Target, a two-component regulator histidine sensor kinase from Caballeronia (possibly a single domain of it): MMFLFVEDDENVAAAFAELAASLGHRADIARTGGEALQMAGQTRYDTVFMDIGLPDMDGRKLCEYIRCAGASNDACIVAVTGNQDFDAATSVQFDGCLRKPVTASQLTGTIDRC

Starting design, a 74-residue minibinder: SNNMEPATKKRMLRKLQVILLGLALGISLTENAEREAIEKGTGSELVEELREIKAELEKGKELALEAYAIVDAA

The predicted pose of the binder on its target:
């Protein structure tokens, strides 16, 4: 499958991409909301895993923008959040939510549900 | 204050996330190697060693999850 992982930390993003590859998938990495929007607009991703706490953009807005138009407008969009509030998700088009830390079991489970 | 500074906490959680993803990768690669060893008939000694490696990585994963929870709560 083709994933977009939206994560501003280089080491977390690289580790995720390596894990996805070992599981037989491809993962592209966006480090900002702007990068994610550009990439999702040009490439059809099956699943977008997005950290809500992006440095440049509200993850809820990013979700809306991806849904609105572009190559990934029908992607499964999964929020990745810390232990704090995900209350904002109740007003949003996220297809699922993963609580950090992200694990292989969560990735596999999310892929099956999407 | 008396708990972990927010910047330090964020940095530690990121390190532990990378550790967890790395352990998950090691487990996945070990499983792939085990399947190949069985398919190629390489011998039960190699398969047994690969299973032991996986078991140790699983223990490391459980410890790293505990460490993550400790830092997250700090």
């Amino acid at each position: 499958m083709m994933f977009l992982f939206v994560e501003d930390d280089e080491n977390v993003a690289a580790a995720f991409a390596e894990l996805a590859a070992s599981l037989g998938h491809r993962a592209d990495i966006a480090r900002t909301g702007g990068e994610a929007l550009q990439m999702a607009g040009q490439t059809r991703y099956d699943t977008v895993f997005m950290d809500i706490g992006l440095p440049d953009m509200d993850g809820r807005k990013l979700c809306e923008y991806i849904r609105c138009a572009g190559a990934s407008n029908d992607a499964c969009i999964v929020a990745v959040t810390g232990n704090q509030d995900f209350d904002a998700a109740t007003s949003v088009q996220f297809d699922g939510c993963l609580r950090k830390p992200v694990t292989a079991s969560q990735l596999t489970g999310t892929i099956d549900r999407c | 204050s008396n708990n972990m500074e927010p910047a330090t906490k964020k940095r530690m959680l990121r390190k532990l996330q990378v550790i967890l993803l790395g352990l998950a990768l090691g487990i996945s690669l070990t499983e792939n190697a085990e399947r190949e060893a069985i398919e190629k008939g390489t011998g039960s000694e190699l398969v047994e060693e690969l299973r032991e490696i996986k078991a140790e990585l699983e223990k490391g994963k459980e410890l790293a999850l505990e460490a993550y929870a400790i830092v997250d709560a700090a």

The site includes the target's acidic loop at D8 and D9, a helix face running from N11 to L23, and the stretch from K100 to S105. All structures and outcomes here are computed rather than measured, so real binding may differ.

The first trial, R14→G, removes a binder arginine that forms salt bridges with target D8 and D9. Should it be considered a gain-of-binding variant?

Result: No, it is predicted to lose binding. Glycine only grazes target V12, and the missing charge pairing probably explains the loss.

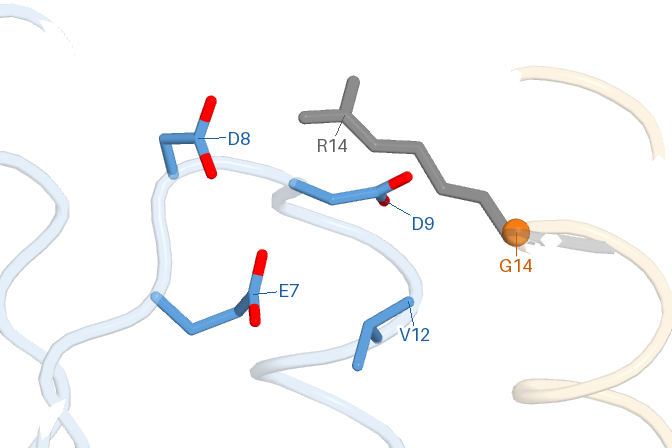
R14→G near target D8, D9 and V12, with the old side chain gray, the new one orange and target residues blue. Only one of the repeated predictions is pictured each time, with dashes for its possible hydrogen bonds; a bond that most other predictions lack is treated as absent in the text.

Binder L29 just brushes target S22. Does the L29→Q variant bind more tightly than the running best, still the starting design?

Result: No, about as tightly in the prediction. Glutamine also just brushes S22, suggesting that this position contributes little. The swap is dropped.

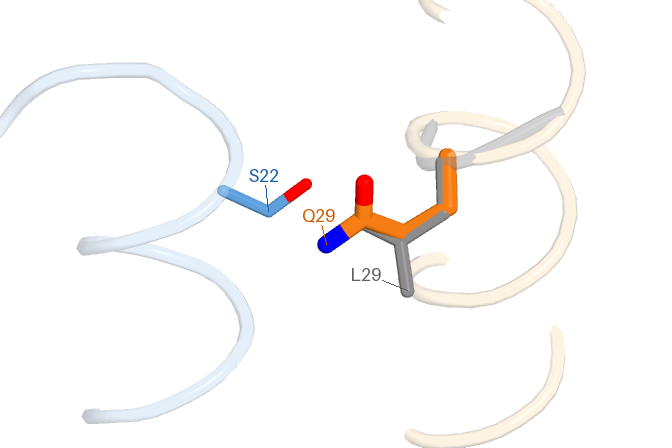
L29→Q beside target S22.

Y68, on the binder's second helix, rests against target K100 and P101. Is the Y68→Q variant a stronger or weaker binder than the running best?

Result: Much weaker, as modelled, with no reliable placement on the target. The aromatic ring probably offers proline and lysine a broad surface that glutamine cannot supply.

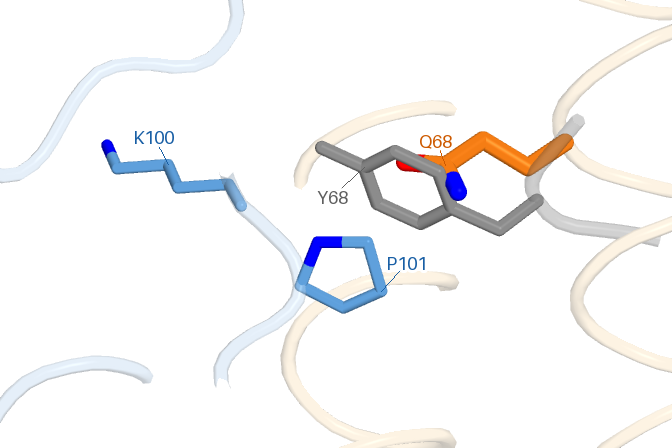
Y68→Q with target K100 and P101.

Binder A24 sits against target L19. Should A24→W count as a gain of binding?

Result: No, a loss is predicted, and the binder's position becomes uncertain. Tryptophan's rigid double ring may be hard to fit here.

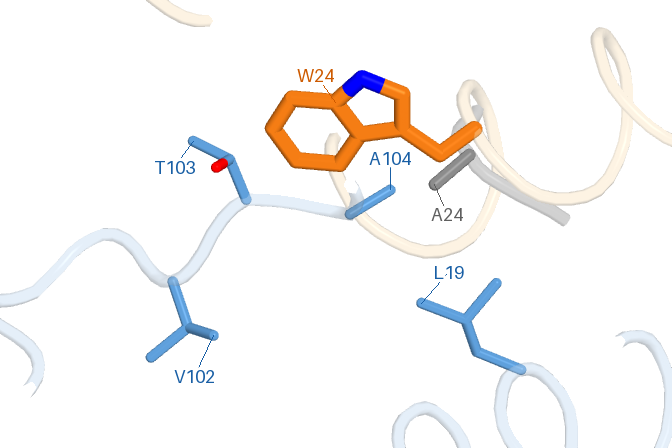
A24→W near target L19, T103 and A104.

Binder L21 contacts target A15 and F16, while L29 skims target S22. Does the L21→Y/L29→S variant bind more tightly than the running best?

Result: No, predicted binding is about level, and neither swap is kept. Tyrosine additionally reaches target L19 and V102, while serine makes no lasting contact. Target V12 gains binder R14 as a neighbour but loses Q17. These changes may offset one another.

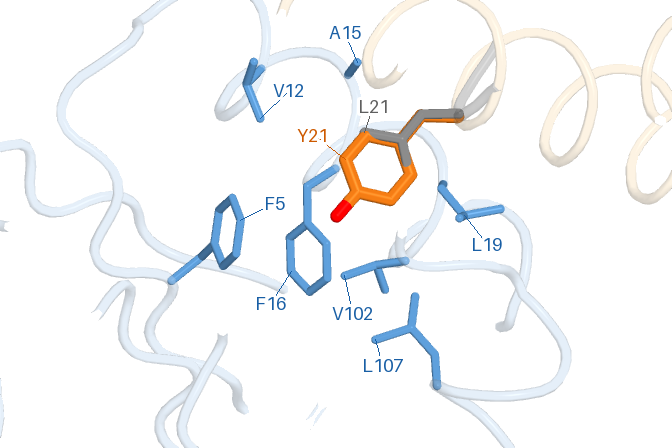
L21→Y among target A15, F16, L19 and V102.

Binder S28 hydrogen-bonds to the side chain and backbone of target S22. Is the S28→T variant stronger or weaker than the running best?

Result: Stronger, by prediction, and the swap is carried forward. Threonine lies against S22 without those hydrogen bonds, and binder R14 now touches target V12. The added methyl group may make a snug fit that outweighs the lost bonds.

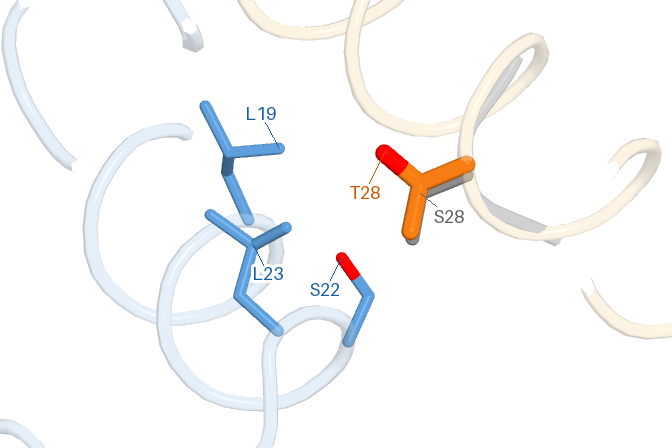
S28→T near target L19, S22 and L23.

Binder V18 leans on target N11 and V12, and L21 on target A15 and F16. Should V18→W/L21→M be considered a gain-of-binding variant?

Result: No, predicted binding falls sharply, and no dependable arrangement emerges. Tryptophan may crowd the target helix, but its effect cannot be separated from methionine's.

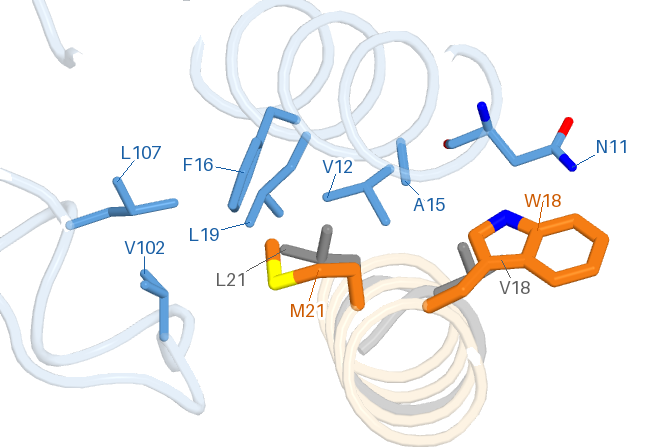
V18→W/L21→M with target N11, V12, A15 and F16.

Binder R14 now pairs with target D8 and D9 and also touches V12. Does the R14→W variant bind more tightly than the running best?

Result: No, far less tightly in the prediction, which cannot place it with confidence. Like glycine, tryptophan lacks a positive charge, so bulk seems no substitute beside the acidic loop.

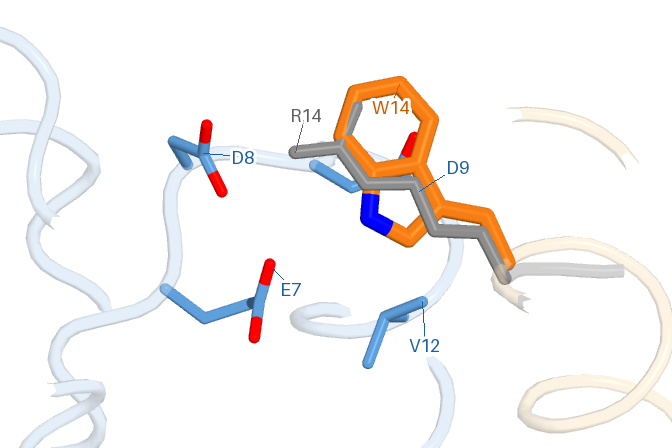
R14→W near target D8, D9 and V12.

A24→E replaces the small binder side chain against target L19. Is this variant a stronger or weaker binder than the running best?

Result: Stronger, as computed, so E24 joins T28 in the running best. Glutamate keeps the L19 contact, extends to target T103 and A104, and hydrogen-bonds to the A104 backbone. Its carboxylate plausibly caps an exposed amide at the start of a target helix.

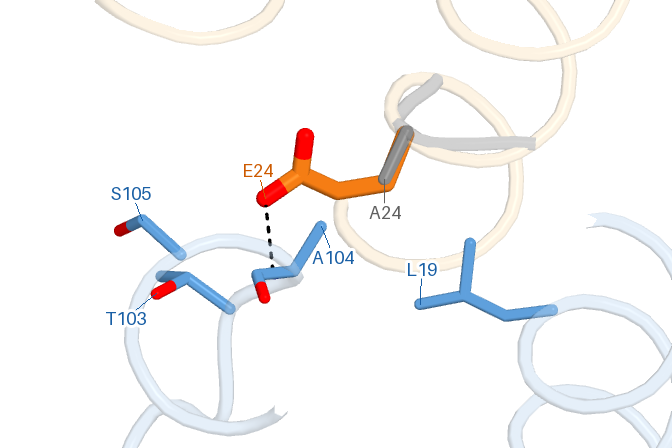
A24→E with target L19, T103, A104 and S105.

Binder R14 bridges target D8 and D9, and binder L20 rests on target P101. Should R14→H/L20→Y count as a gain of binding?

Result: No, a large loss is predicted. Histidine hydrogen-bonds to D9, but the salt bridges vanish. Tyrosine leaves P101 for target T103 and bonds to the A104 backbone, while binder E24 loses its bond there. Either swap could be responsible.

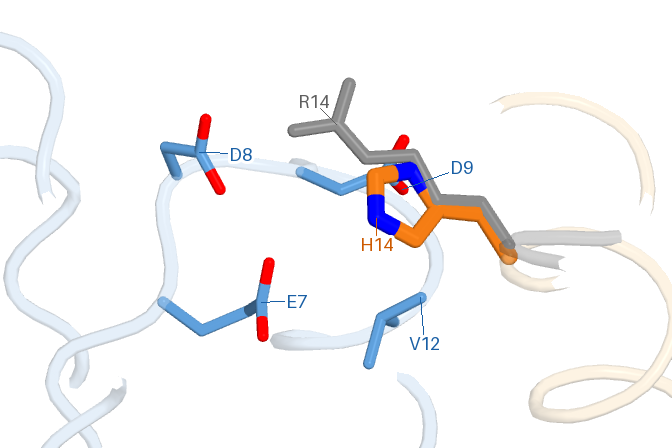
R14→H beside target D8, D9 and V12.

Binder E24 touches target L19, T103 and A104 and bonds to the A104 backbone. Does the E24→I variant bind more tightly than the running best?

Result: No, it is expected to bind far less tightly, and its placement is unresolved. Isoleucine's side chain cannot accept a hydrogen bond, and its branched shape may also fit poorly.

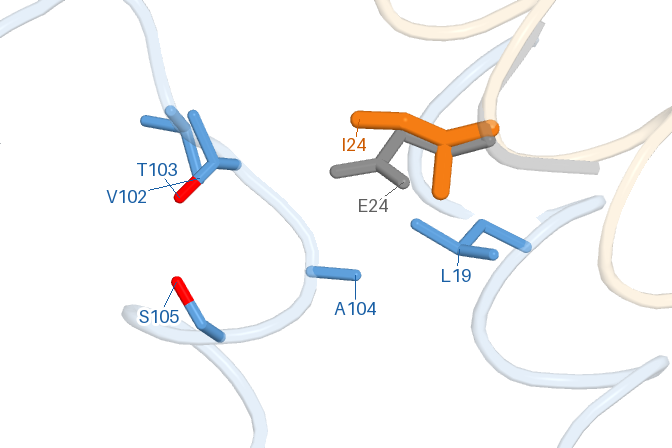
E24→I near target L19, T103 and A104.

Binder L21 meets target A15 and F16, while N32 hardly reaches target S22. Is the L21→Y/N32→K variant stronger or weaker than the running best?

Result: Stronger, in the prediction, and both swaps are carried forward. Tyrosine adds target L19 and V102, binder L65 settles against target P101, and lysine has no stable partner. The wider packing is a plausible cause, but tyrosine brought no net gain earlier alongside L29→S, so K32 or the presence of E24 and T28 may matter.

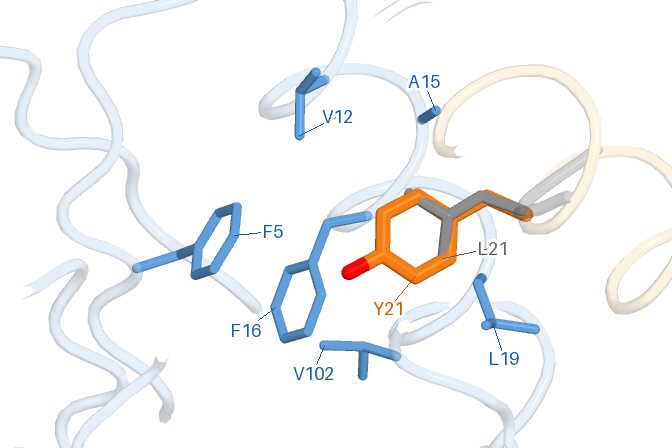
L21→Y with target A15, F16, L19 and V102.

Binder Y21 now spans target A15, F16, L19 and V102. Should Y21→V be considered a gain-of-binding variant?

Result: No, it loses predicted binding. Valine retains only A15 and L19, and other contacts lapse, including binder T28 with target S22. It is probably too short to cover this hydrophobic patch.

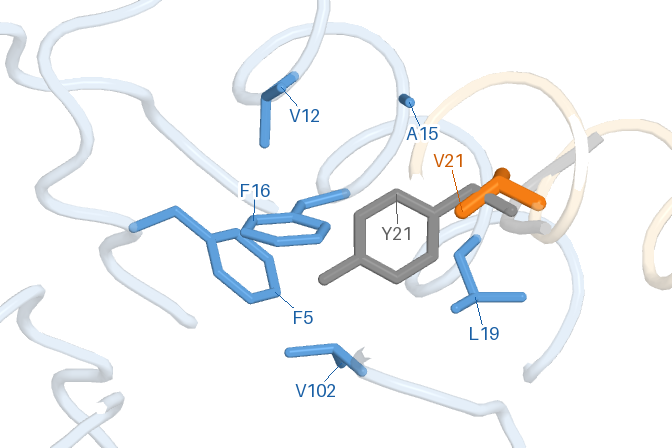
Y21→V among target A15, F16, L19 and V102.

Y21→L/L65→H changes that same binder tyrosine along with the second-helix leucine touching target P101. Does this variant bind more tightly than the running best?

Result: No, less tightly, as modelled. Histidine still touches P101, while leucine at 21 gives up target L19 and V102. That fits a benefit from tyrosine's reach, although histidine may share the blame.

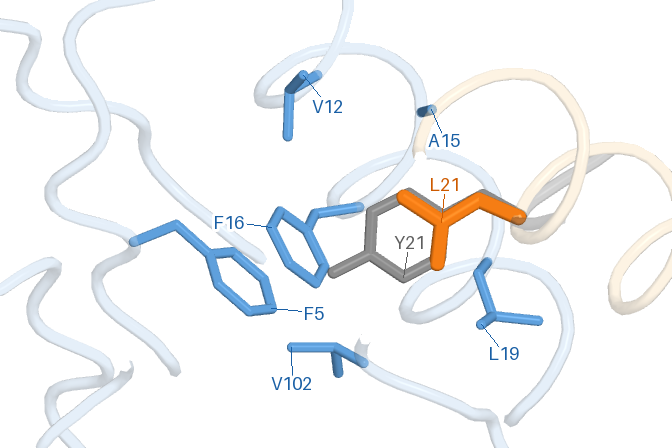
Y21→L near target A15, F16, L19 and V102.

E24→M replaces the binder glutamate bonded to the backbone of target A104. Is the variant a stronger or weaker binder than the running best?

Result: Much weaker, by prediction. Methionine preserves the contacts with target L19, T103 and A104 but not the hydrogen bond, which points to the carboxylate as the valuable feature.

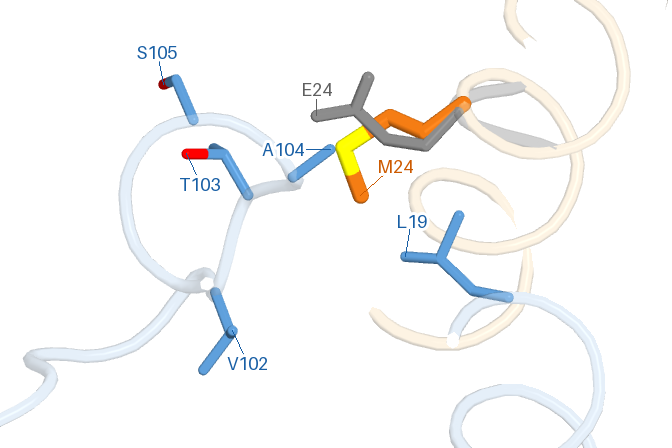
E24→M with target L19, T103 and A104.

Binder Q17 lies against target P101 and V102 and hydrogen-bonds to the V102 backbone, while V18 contacts target N11 and V12. Should Q17→D/V18→Y count as a gain of binding?

Result: No, computed binding drops steeply. Aspartate touches V12 and forms a salt bridge with target K100, but the backbone bond is gone. Tyrosine meets target N11 and A15. The lost bond or the added bulk at 18 could explain the drop.

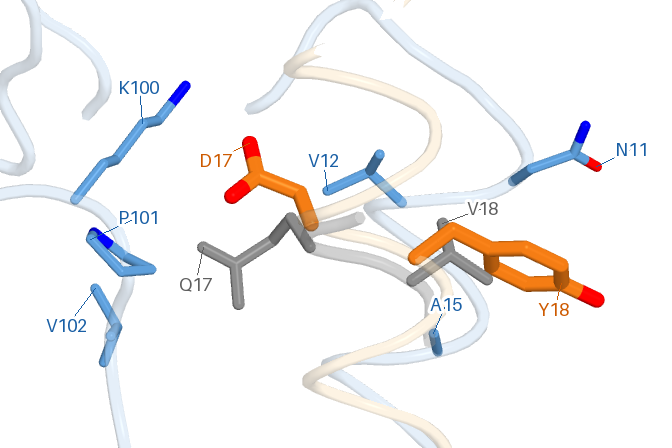
Q17→D/V18→Y near target N11, V12, A15, K100 and V102.

E24→Y puts an aromatic ring where the binder's glutamate meets target L19, T103 and A104. Does the variant bind more tightly than the running best?

Result: No, it is predicted to bind less tightly. Tyrosine keeps those neighbours but lacks the A104 backbone bond, again the likely cost. The contacts do not explain why it suffers less than methionine.

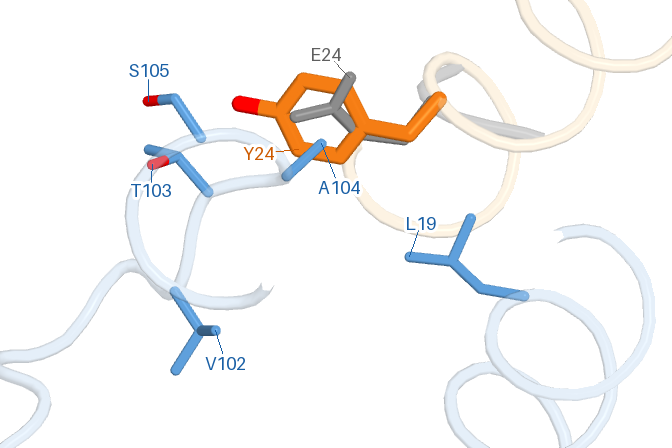
E24→Y beside target L19, T103 and A104.

Binder L20 rests on target P101. Is L20→Y on its own stronger or weaker than the running best?

Result: Much weaker, as computed. Tyrosine touches target P101 and T103, but binder Q17 loses its hold on P101 and V102, including the backbone bond. Binder Y21 bonds to that backbone instead, apparently without compensating. The larger ring probably displaces Q17, and this swap may also account for much of the loss with R14→H/L20→Y.

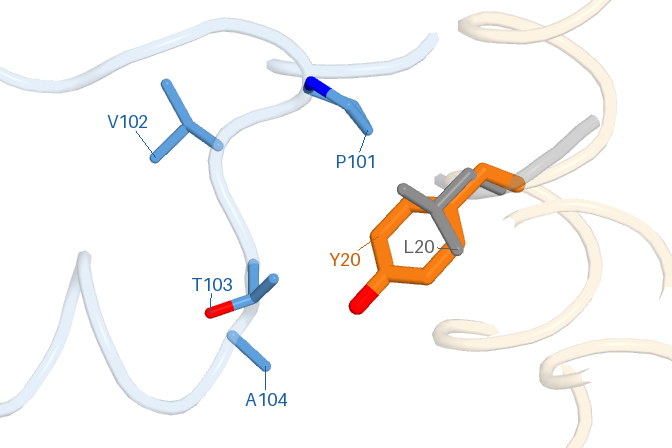
L20→Y with target P101, V102 and T103.

The best design overall carries L21→Y/A24→E/S28→T/N32→K and has a confidently modelled interface, with predicted binding far better than at the start: SNNMEPATKKRMLRKLQVILYGLELGITLTEKAEREAIEKGTGSELVEELREIKAELEKGKELALEAYAIVDAA

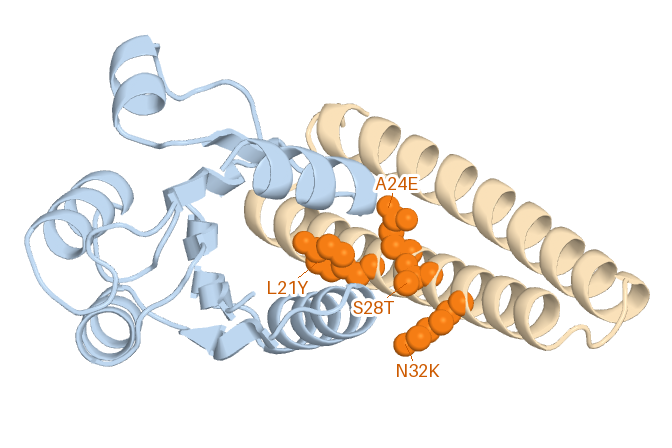
The whole final complex, with the target pale blue, the binder pale orange and side chains that differ from the start as orange spheres.

What does this target want from a binder? The predictions favor polar anchors along the binder's first helix: arginine at 14 for target D8 and D9, glutamate at 24 for the target A104 backbone, and probably glutamine at 17 for the target V102 backbone.

Around these, they favor tyrosine at 21 across target A15, F16, L19 and V102, and threonine at 28 against target S22. Binder L20 and Y68, joined by L65, surround target P101. Binder positions 29 and 32 make little contact, and the contribution of K32 remains unseparated from that of Y21.

The predictions argue against removing the charge at 14, trading the carboxylate at 24 for hydrophobic bulk, shrinking the tyrosines at 21 or 68, and placing a large aromatic ring at 20 or, less certainly, at 18.